The target is a HEPN domain-containing protein from Thermococci, with the sequence: MVNLDELKVNAQEYLEDADYLYNKGHYNSALNLYFKALVAICDYIILRDTGKLPRNHTERFRILEEKYPDIYDIVDFHFNNYRKAYLMRATKEWVEVLKNDVHNLYSQL

The starting design is an 82-residue minibinder: DDDDDDDAFSSFFSREEQRERVRQQIRYFRLALRAAREHGGSPEYRAVLRRFVLYLIRIARRAGSRRLVRIARRLLREFDRQ

A model of the two together, with the target as the first chain:
Amino acid sequence: MVNLDELKVNAQEYLEDADYLYNKGHYNSALNLYFKALVAICDYIILRDTGKLPRNHTERFRILEEKYPDIYDIVDFHFNNYRKAYLMRATKEWVEVLKNDVHNLYSQL
Amino acid sequence: DDDDDDDAFSSFFSREEQRERVRQQIRYFRLALRAAREHGGSPEYRAVLRRFVLYLIRIARRAGSRRLVRIARRLLREFDRQ
């Protein structure tokens, strides 16, 4: 079995590092690491529940849309906003939306 | 039946968990909106906030709560009046 434990450790480390950067006011960096945590959490859930790890972004979104529509809504919204952080600086309030969704998902692991 | 895996397909969170998540996100949206009003927000940031309230409506609908949908729609109307 491809490694569930490593995915969870990755998600935990990204989440902890994101929280640290958020608390320092480094909101762009925090946003990036929260999004990485979100992806790792999604891959953990998919691997745990289907026995398969998504091979790419397209496969991940297709599985989420079909099997976990509430998670898909979360990832779709945040991915679109995450890409816009490339064009403008994230604010505390913007990052808190993603932070809340990621912590809620992680708590269910 | 019509579904490939009836027991697993509908959602990751229970309806009660979905509703609590919506309530939390509404709280964060109100804080973000207040901050944008008090300190000024760029047009780009305001576009992010508008997509956020549309997201609130979508997740409230998924949570099956007419009350939360009504609240989120009111927030959209208030946002658009600015």

The site is largely helical. It combines hydrophobic target residues, including Ile74, Phe77, Trp94, Val97 and Leu105, with the acidic Asp70, Asp73, Asp76, Glu93, Glu96 and Asp101. The binder covers this surface with a loop and two helices. All structures and binding effects described here are computed predictions, not experimental findings.

## Mutant 1: Ser11→Asn + Val48→Met

Under Ser11→Asn + Val48→Met, the interface is predicted to become stronger. In the binder's loop, Ser11 only grazes target Asp70, whereas Asn11 rests against it and hydrogen-bonds to its backbone. In helix 2, Met48 retains valine's contacts with target Met88 and Trp94. Binder Gln24 also gains a hydrogen bond to target Asn100. Neither substitution can be credited alone, and both pass into the current lead.

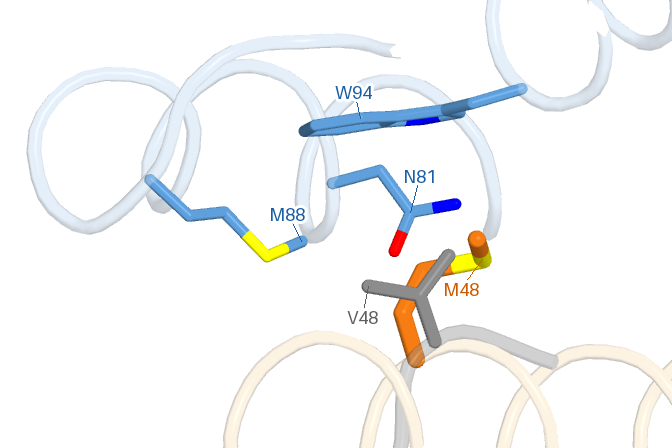
Val48→Met beside target Asn81, Met88 and Trp94, with the old side chain in gray, the new one in orange and target residues in blue. Only one of the repeated predictions is pictured each time, with dashes for its possible hydrogen bonds; the text counts only contacts that most of the models share.

## Mutant 2: Glu17→Gln

Modeling suggests that, upon Glu17→Gln, the binder gains affinity. This helix 1 position makes only glancing contact with target Gln108 before and after, so contacts do not explain the gain. Removing a negative charge may help against an acidic site. The substitution is kept.

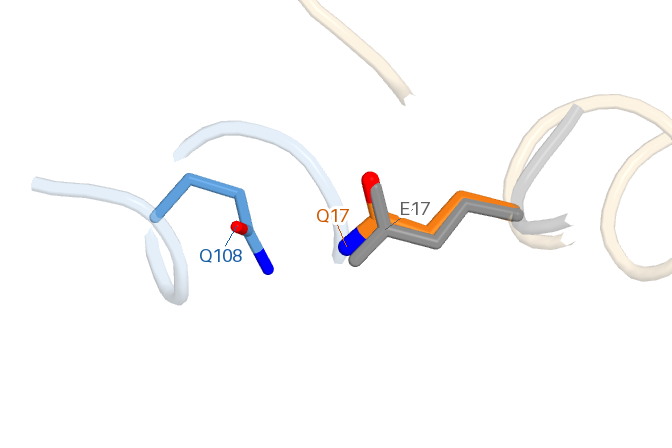
Glu17→Gln beside target Gln108.

## Mutant 3: Arg21→Leu

Built from the current lead, the Arg21→Leu mutant is predicted to be the stronger binder. In helix 1, Arg21 lies against target Ile74 and forms a salt bridge with Asp101; leucine exchanges both for packing against target Asn104. A compact, helix-favoring side chain may outweigh an ion pair that is costly to desolvate. Leu21 is carried forward.

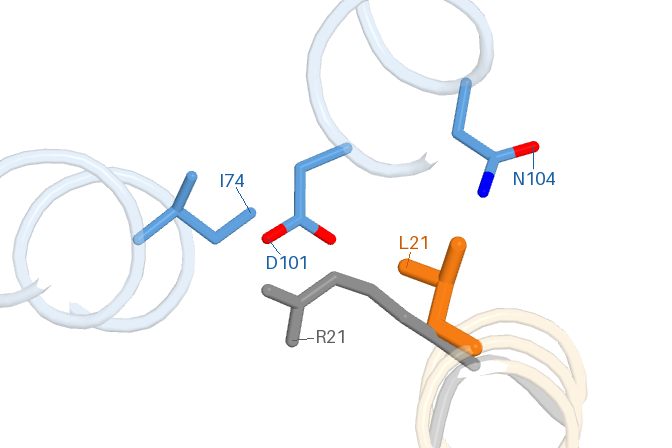
Arg21→Leu with target Ile74, Asp101 and Asn104.

## Mutant 4: Arg58→Ser

In the Arg58→Ser mutant, the modeled interaction is greatly weakened. From helix 2, Arg58 forms salt bridges with target Asp73 and Asp76. Serine has neither the charge nor the reach to replace them, which probably explains why the mutant cannot be placed reliably on the target. Arg58 stays.

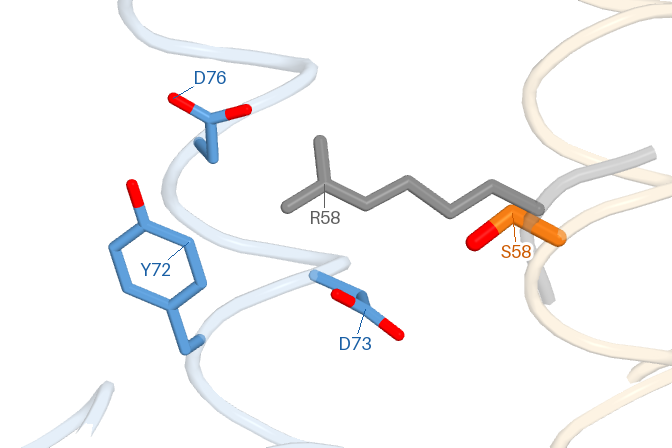
Arg58→Ser with target Tyr72, Asp73 and Asp76.

## Mutant 5: Gln17→Met

Given Gln17→Met, the binder is expected to bind far worse. In the current lead, Gln17 now hydrogen-bonds to target Gln108. Methionine is similar in length but its side chain cannot donate such a bond, and no dependable binding mode emerges. The polar tip appears to matter, and Gln17 is retained.

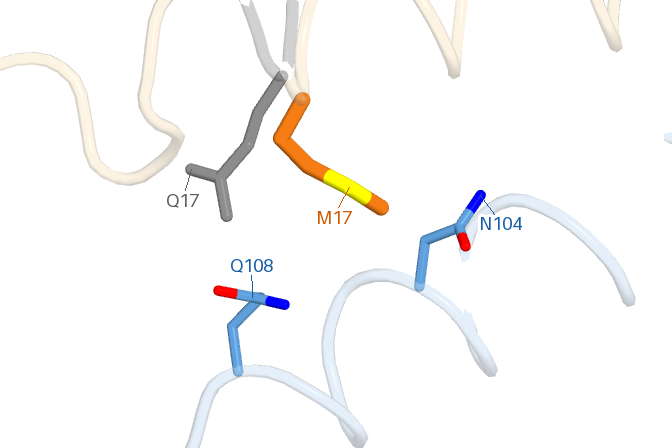
Gln17→Met near target Asn104 and Gln108.

## Mutant 6: Tyr28→Leu

With Tyr28→Leu, binding is expected to increase relative to the current lead. Tyr28, in helix 1, rests on target Glu96 and Asn100. Leucine preserves these contacts and adds target Val97, suggesting that a branched aliphatic group fits here better than a broad ring. Leu28 joins the current lead.

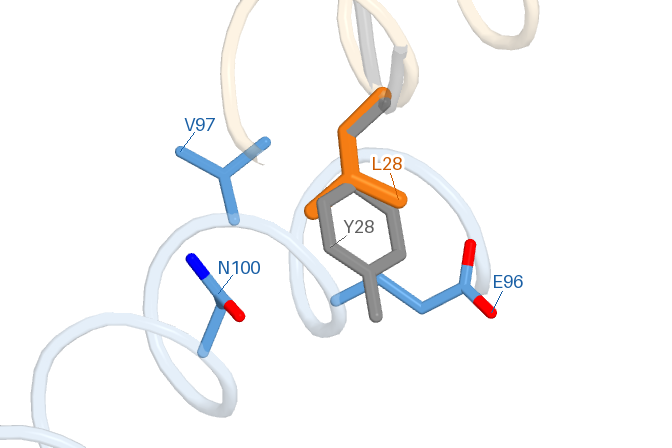
Tyr28→Leu with target Glu96, Val97 and Asn100.

## Mutant 7: Arg58→Tyr

Under Arg58→Tyr, the predicted interface becomes much weaker. Tyrosine cannot reproduce arginine's salt bridges to target Asp73 and Asp76, and the binder's placement becomes uncertain. Since both a small and a large neutral residue fare badly, positive charge is probably what this position needs. The substitution is discarded.

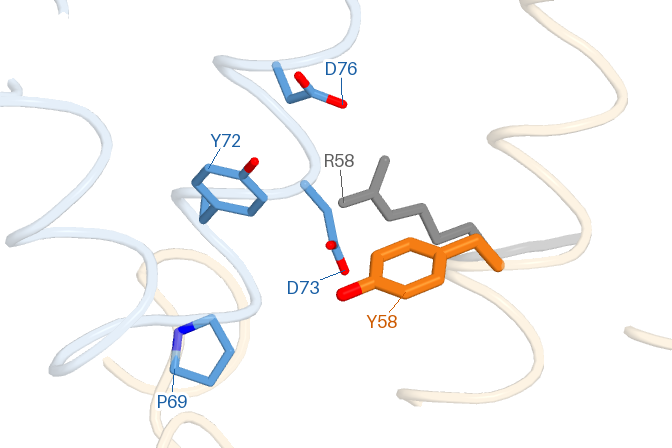
Arg58→Tyr, overlaid on the earlier design's pose, with target Pro69, Tyr72, Asp73 and Asp76.

## Mutant 8: Ala32→Phe + Ala35→Gly

Modeling suggests that, upon Ala32→Phe + Ala35→Gly, the binder loses much of its affinity. Both helix 1 alanines sit against target Glu93. Phe32 also reaches target Val97, while Gly35 makes no lasting contact. Binder Gln24 loses its hydrogen bond to target Asn100, Leu28 its packing on that residue, and binder Tyr45 its hydrogen bond to target Thr91. The ring may crowd the interface or glycine may loosen the helix, but the effects cannot be separated. Neither is kept.

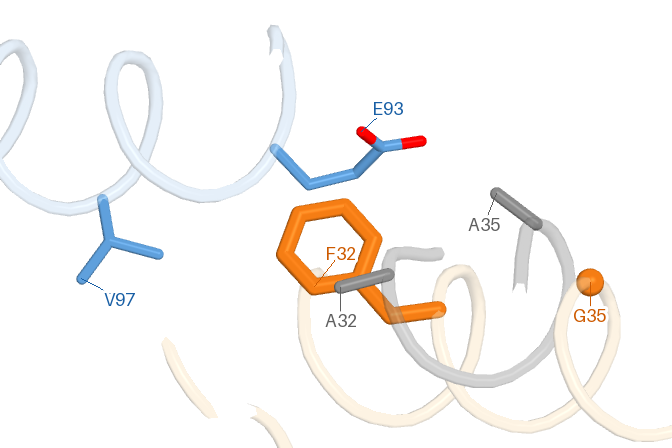
Ala32→Phe + Ala35→Gly with target Glu93 and Val97.

## Mutant 9: Phe9→Tyr

The Phe9→Tyr mutant is predicted to bind about as well as the current lead. In the binder's loop, Phe9 brushes target Lys67 and Tyr68, and tyrosine brushes only Lys67. The added hydroxyl seems to find no partner at this edge of the site, and Phe9 remains.

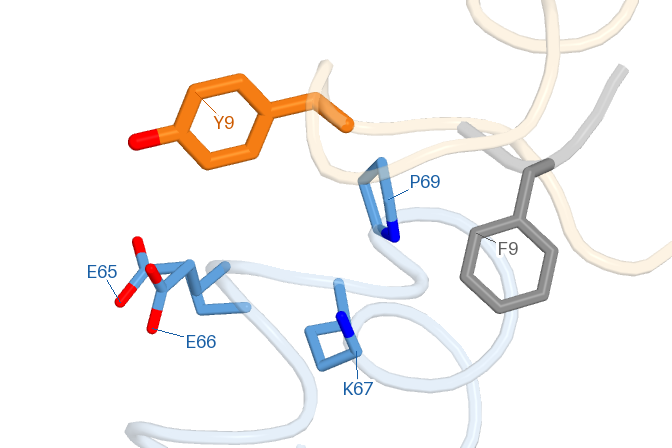
Phe9→Tyr, with the old binder overlaid on the new pose, near target Glu65, Glu66, Lys67 and Pro69.

## Mutant 10: Phe52→His

In the Phe52→His mutant, the computed interaction is sharply weakened. Phe52 projects from helix 2 onto target Phe77 and Val97. The smaller, more polar imidazole probably suits this hydrophobic patch poorly, and no convincing complex is obtained. The current lead is unchanged.

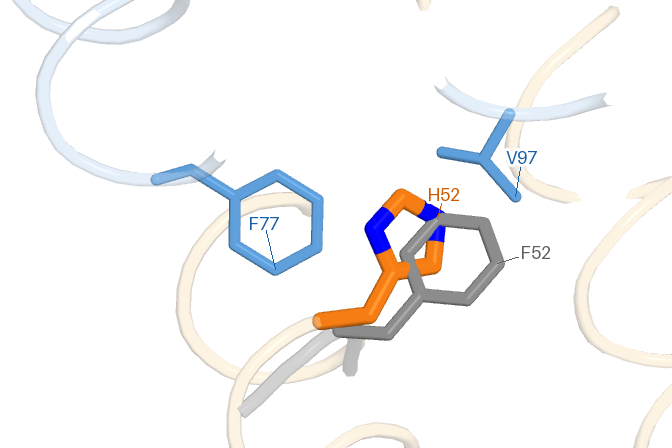
Phe52→His, overlaid on the earlier design's pose, with target Phe77 and Val97.

## Mutant 11: Tyr55→Leu

If the binder is given Tyr55→Leu, it is predicted to bind far worse. Tyr55, in helix 2, lays its ring against target Ile74 and Phe77 and hydrogen-bonds to Asp101. Leucine offers neither ring nor hydroxyl, and the mutant has no well-defined position on the target. Either loss could be responsible, and Tyr55 is retained.

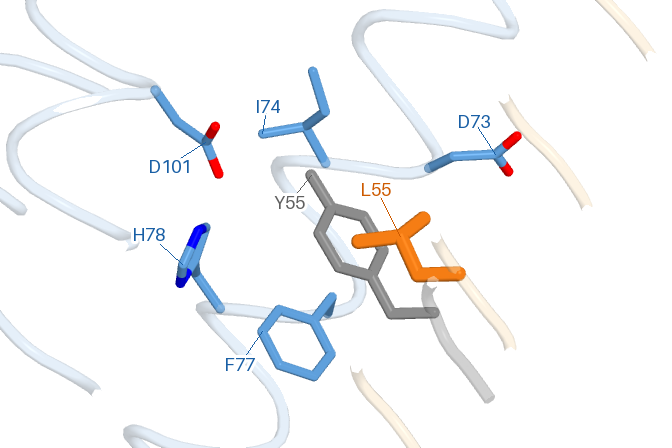
Tyr55→Leu with target Asp73, Ile74, Phe77, His78 and Asp101.

## Mutant 12: Asn11→Met

With Asn11→Met, binding is expected to fall far below that of the current lead. Methionine cannot replace the hydrogen bond from the asparagine side chain to the backbone of target Asp70, and the bound arrangement is no longer predicted with confidence. That bond may help hold the binder's loop in place. Asn11 stays.

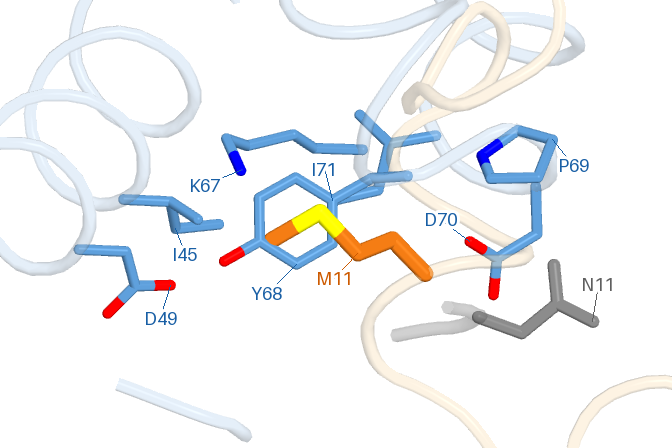
Asn11→Met, overlaid on the earlier design's pose, with target residues including Tyr68, Pro69, Asp70 and Ile71.

## Mutant 13: Leu31→Arg

Under Leu31→Arg, the modeled interface becomes stronger. Leu31, in helix 1, scarcely reaches target Glu93, whereas arginine forms a salt bridge with target Glu96. This pairing apparently outweighs the nearby positive charge of target Lys92. Elsewhere, binder Arg58 gains packing against target Asp76, and binder Tyr45 loses its hydrogen bond to target Thr91. The mutant becomes the current lead.

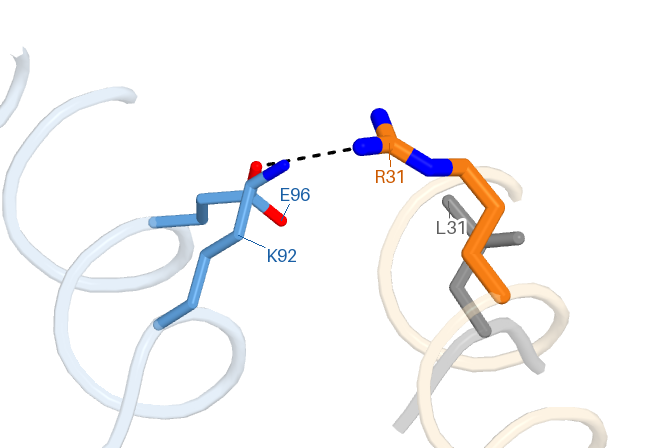
Leu31→Arg with target Lys92 and Glu96.

## Mutant 14: Arg31→Tyr

Modeling suggests that, upon Arg31→Tyr, the binder loses affinity. Tyrosine leans on target Glu93 and removes the like charge near Lys92, but gives up the salt bridge to Glu96, the probable cause of the decline. Binder Arg62 gains packing against target Asp73, while binder Arg58 loses its packing against Asp76. Arg31 is kept.

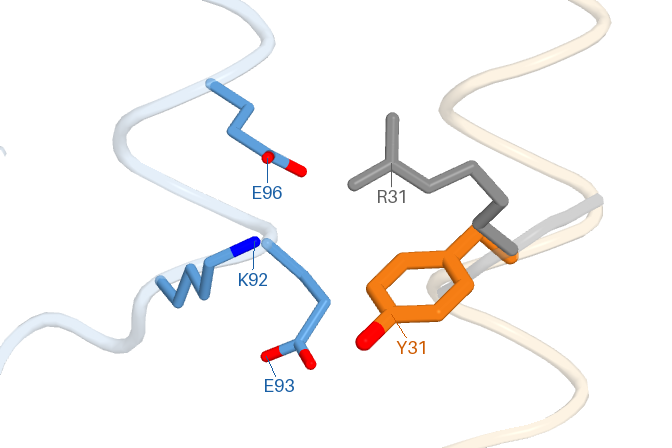
Arg31→Tyr with target Lys92, Glu93 and Glu96.

## Mutant 15: Ala32→Lys

Built from the current lead, the Ala32→Lys mutant is predicted to be much the weaker binder. Lysine keeps alanine's contact with target Glu93 and adds salt bridges to Glu93 and Glu96. However, the binder shifts: its Phe12 leaves target Tyr68, and its Gln24 loses both packing and hydrogen bonding with target Asn100. A long side chain seems to fit here only at the expense of distant contacts, and Ala32 remains.

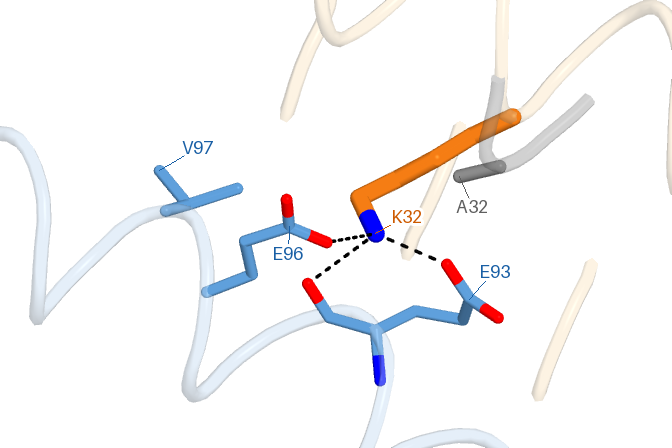
Ala32→Lys with target Glu93, Glu96 and Val97.

## Mutant 16: Gln17→Tyr

In the Gln17→Tyr mutant, the predicted strength of the interaction is roughly preserved. Tyrosine replaces the hydrogen bond to target Gln108 with bonds to target Asn104 and Ser107, and lies against Asn104 and Gln108. Taken with the glutamate and methionine results, this suggests a preference for a neutral hydrogen-bond donor. The added contacts bring no clear advantage, so Gln17 stays.

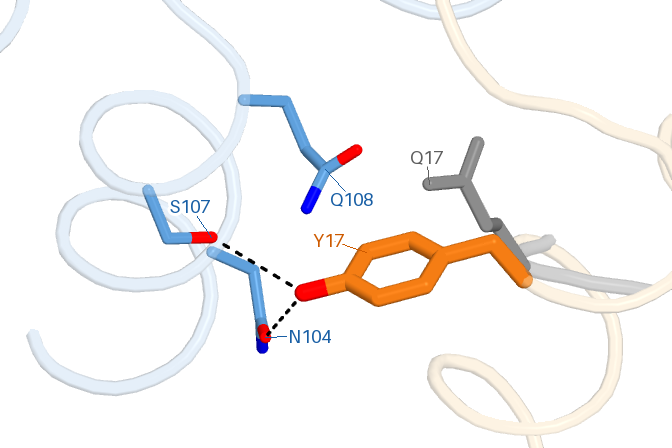
Gln17→Tyr with target Asn104, Ser107 and Gln108.

## The final design and the preferences of the site

The best design is mutant 13, which carries Ser11→Asn + Glu17→Gln + Arg21→Leu + Tyr28→Leu + Leu31→Arg + Val48→Met. It is predicted to bind far better than the starting design, and its interface is modeled with confidence.

Its sequence is: DDDDDDDAFSNFFSREQQRELVRQQIRLFRRALRAAREHGGSPEYRAMLRRFVLYLIRIARRAGSRRLVRIARRLLREFDRQ

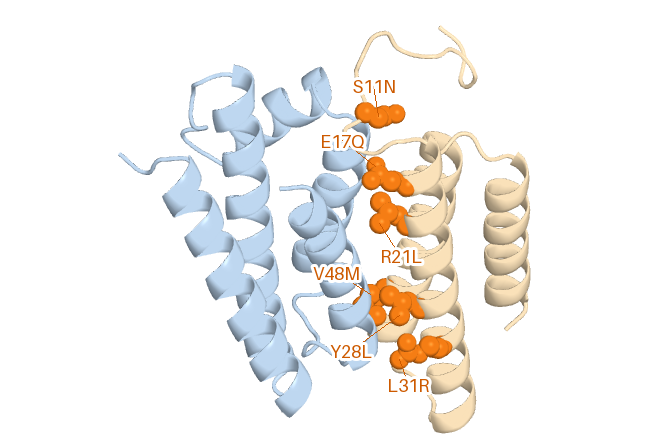
The final complex, with the target in pale blue, the binder in pale orange and the side chains that differ from the start as orange spheres.

On the binder's helix 2, the predictions favor Phe52 and Tyr55 over the hydrophobic patch formed by target Ile74, Phe77 and Val97, with the tyrosine also bonding to Asp101. On helix 1, they favor leucine at positions 21 and 28. Arginine suits binder position 58, opposite target Asp73 and Asp76, and position 31, opposite target Glu96. Neutral hydrogen-bond donors are preferred at binder positions 11 (asparagine) and 17 (glutamine or tyrosine). Binder Met48 is accommodated, although its own contribution is unresolved, and position 9 accepts phenylalanine or tyrosine.

The predictions disfavor removing the charge at binder position 31 or 58, placing methionine at 11 or 17, making the ring at 52 polar, or replacing Tyr55 with leucine. Position 32 appears best kept small. Acidic as the site is, positive charge is not favored everywhere: leucine outperforms a salt-bridged arginine at 21, and lysine at 32 gains ion pairs while the wider interface suffers.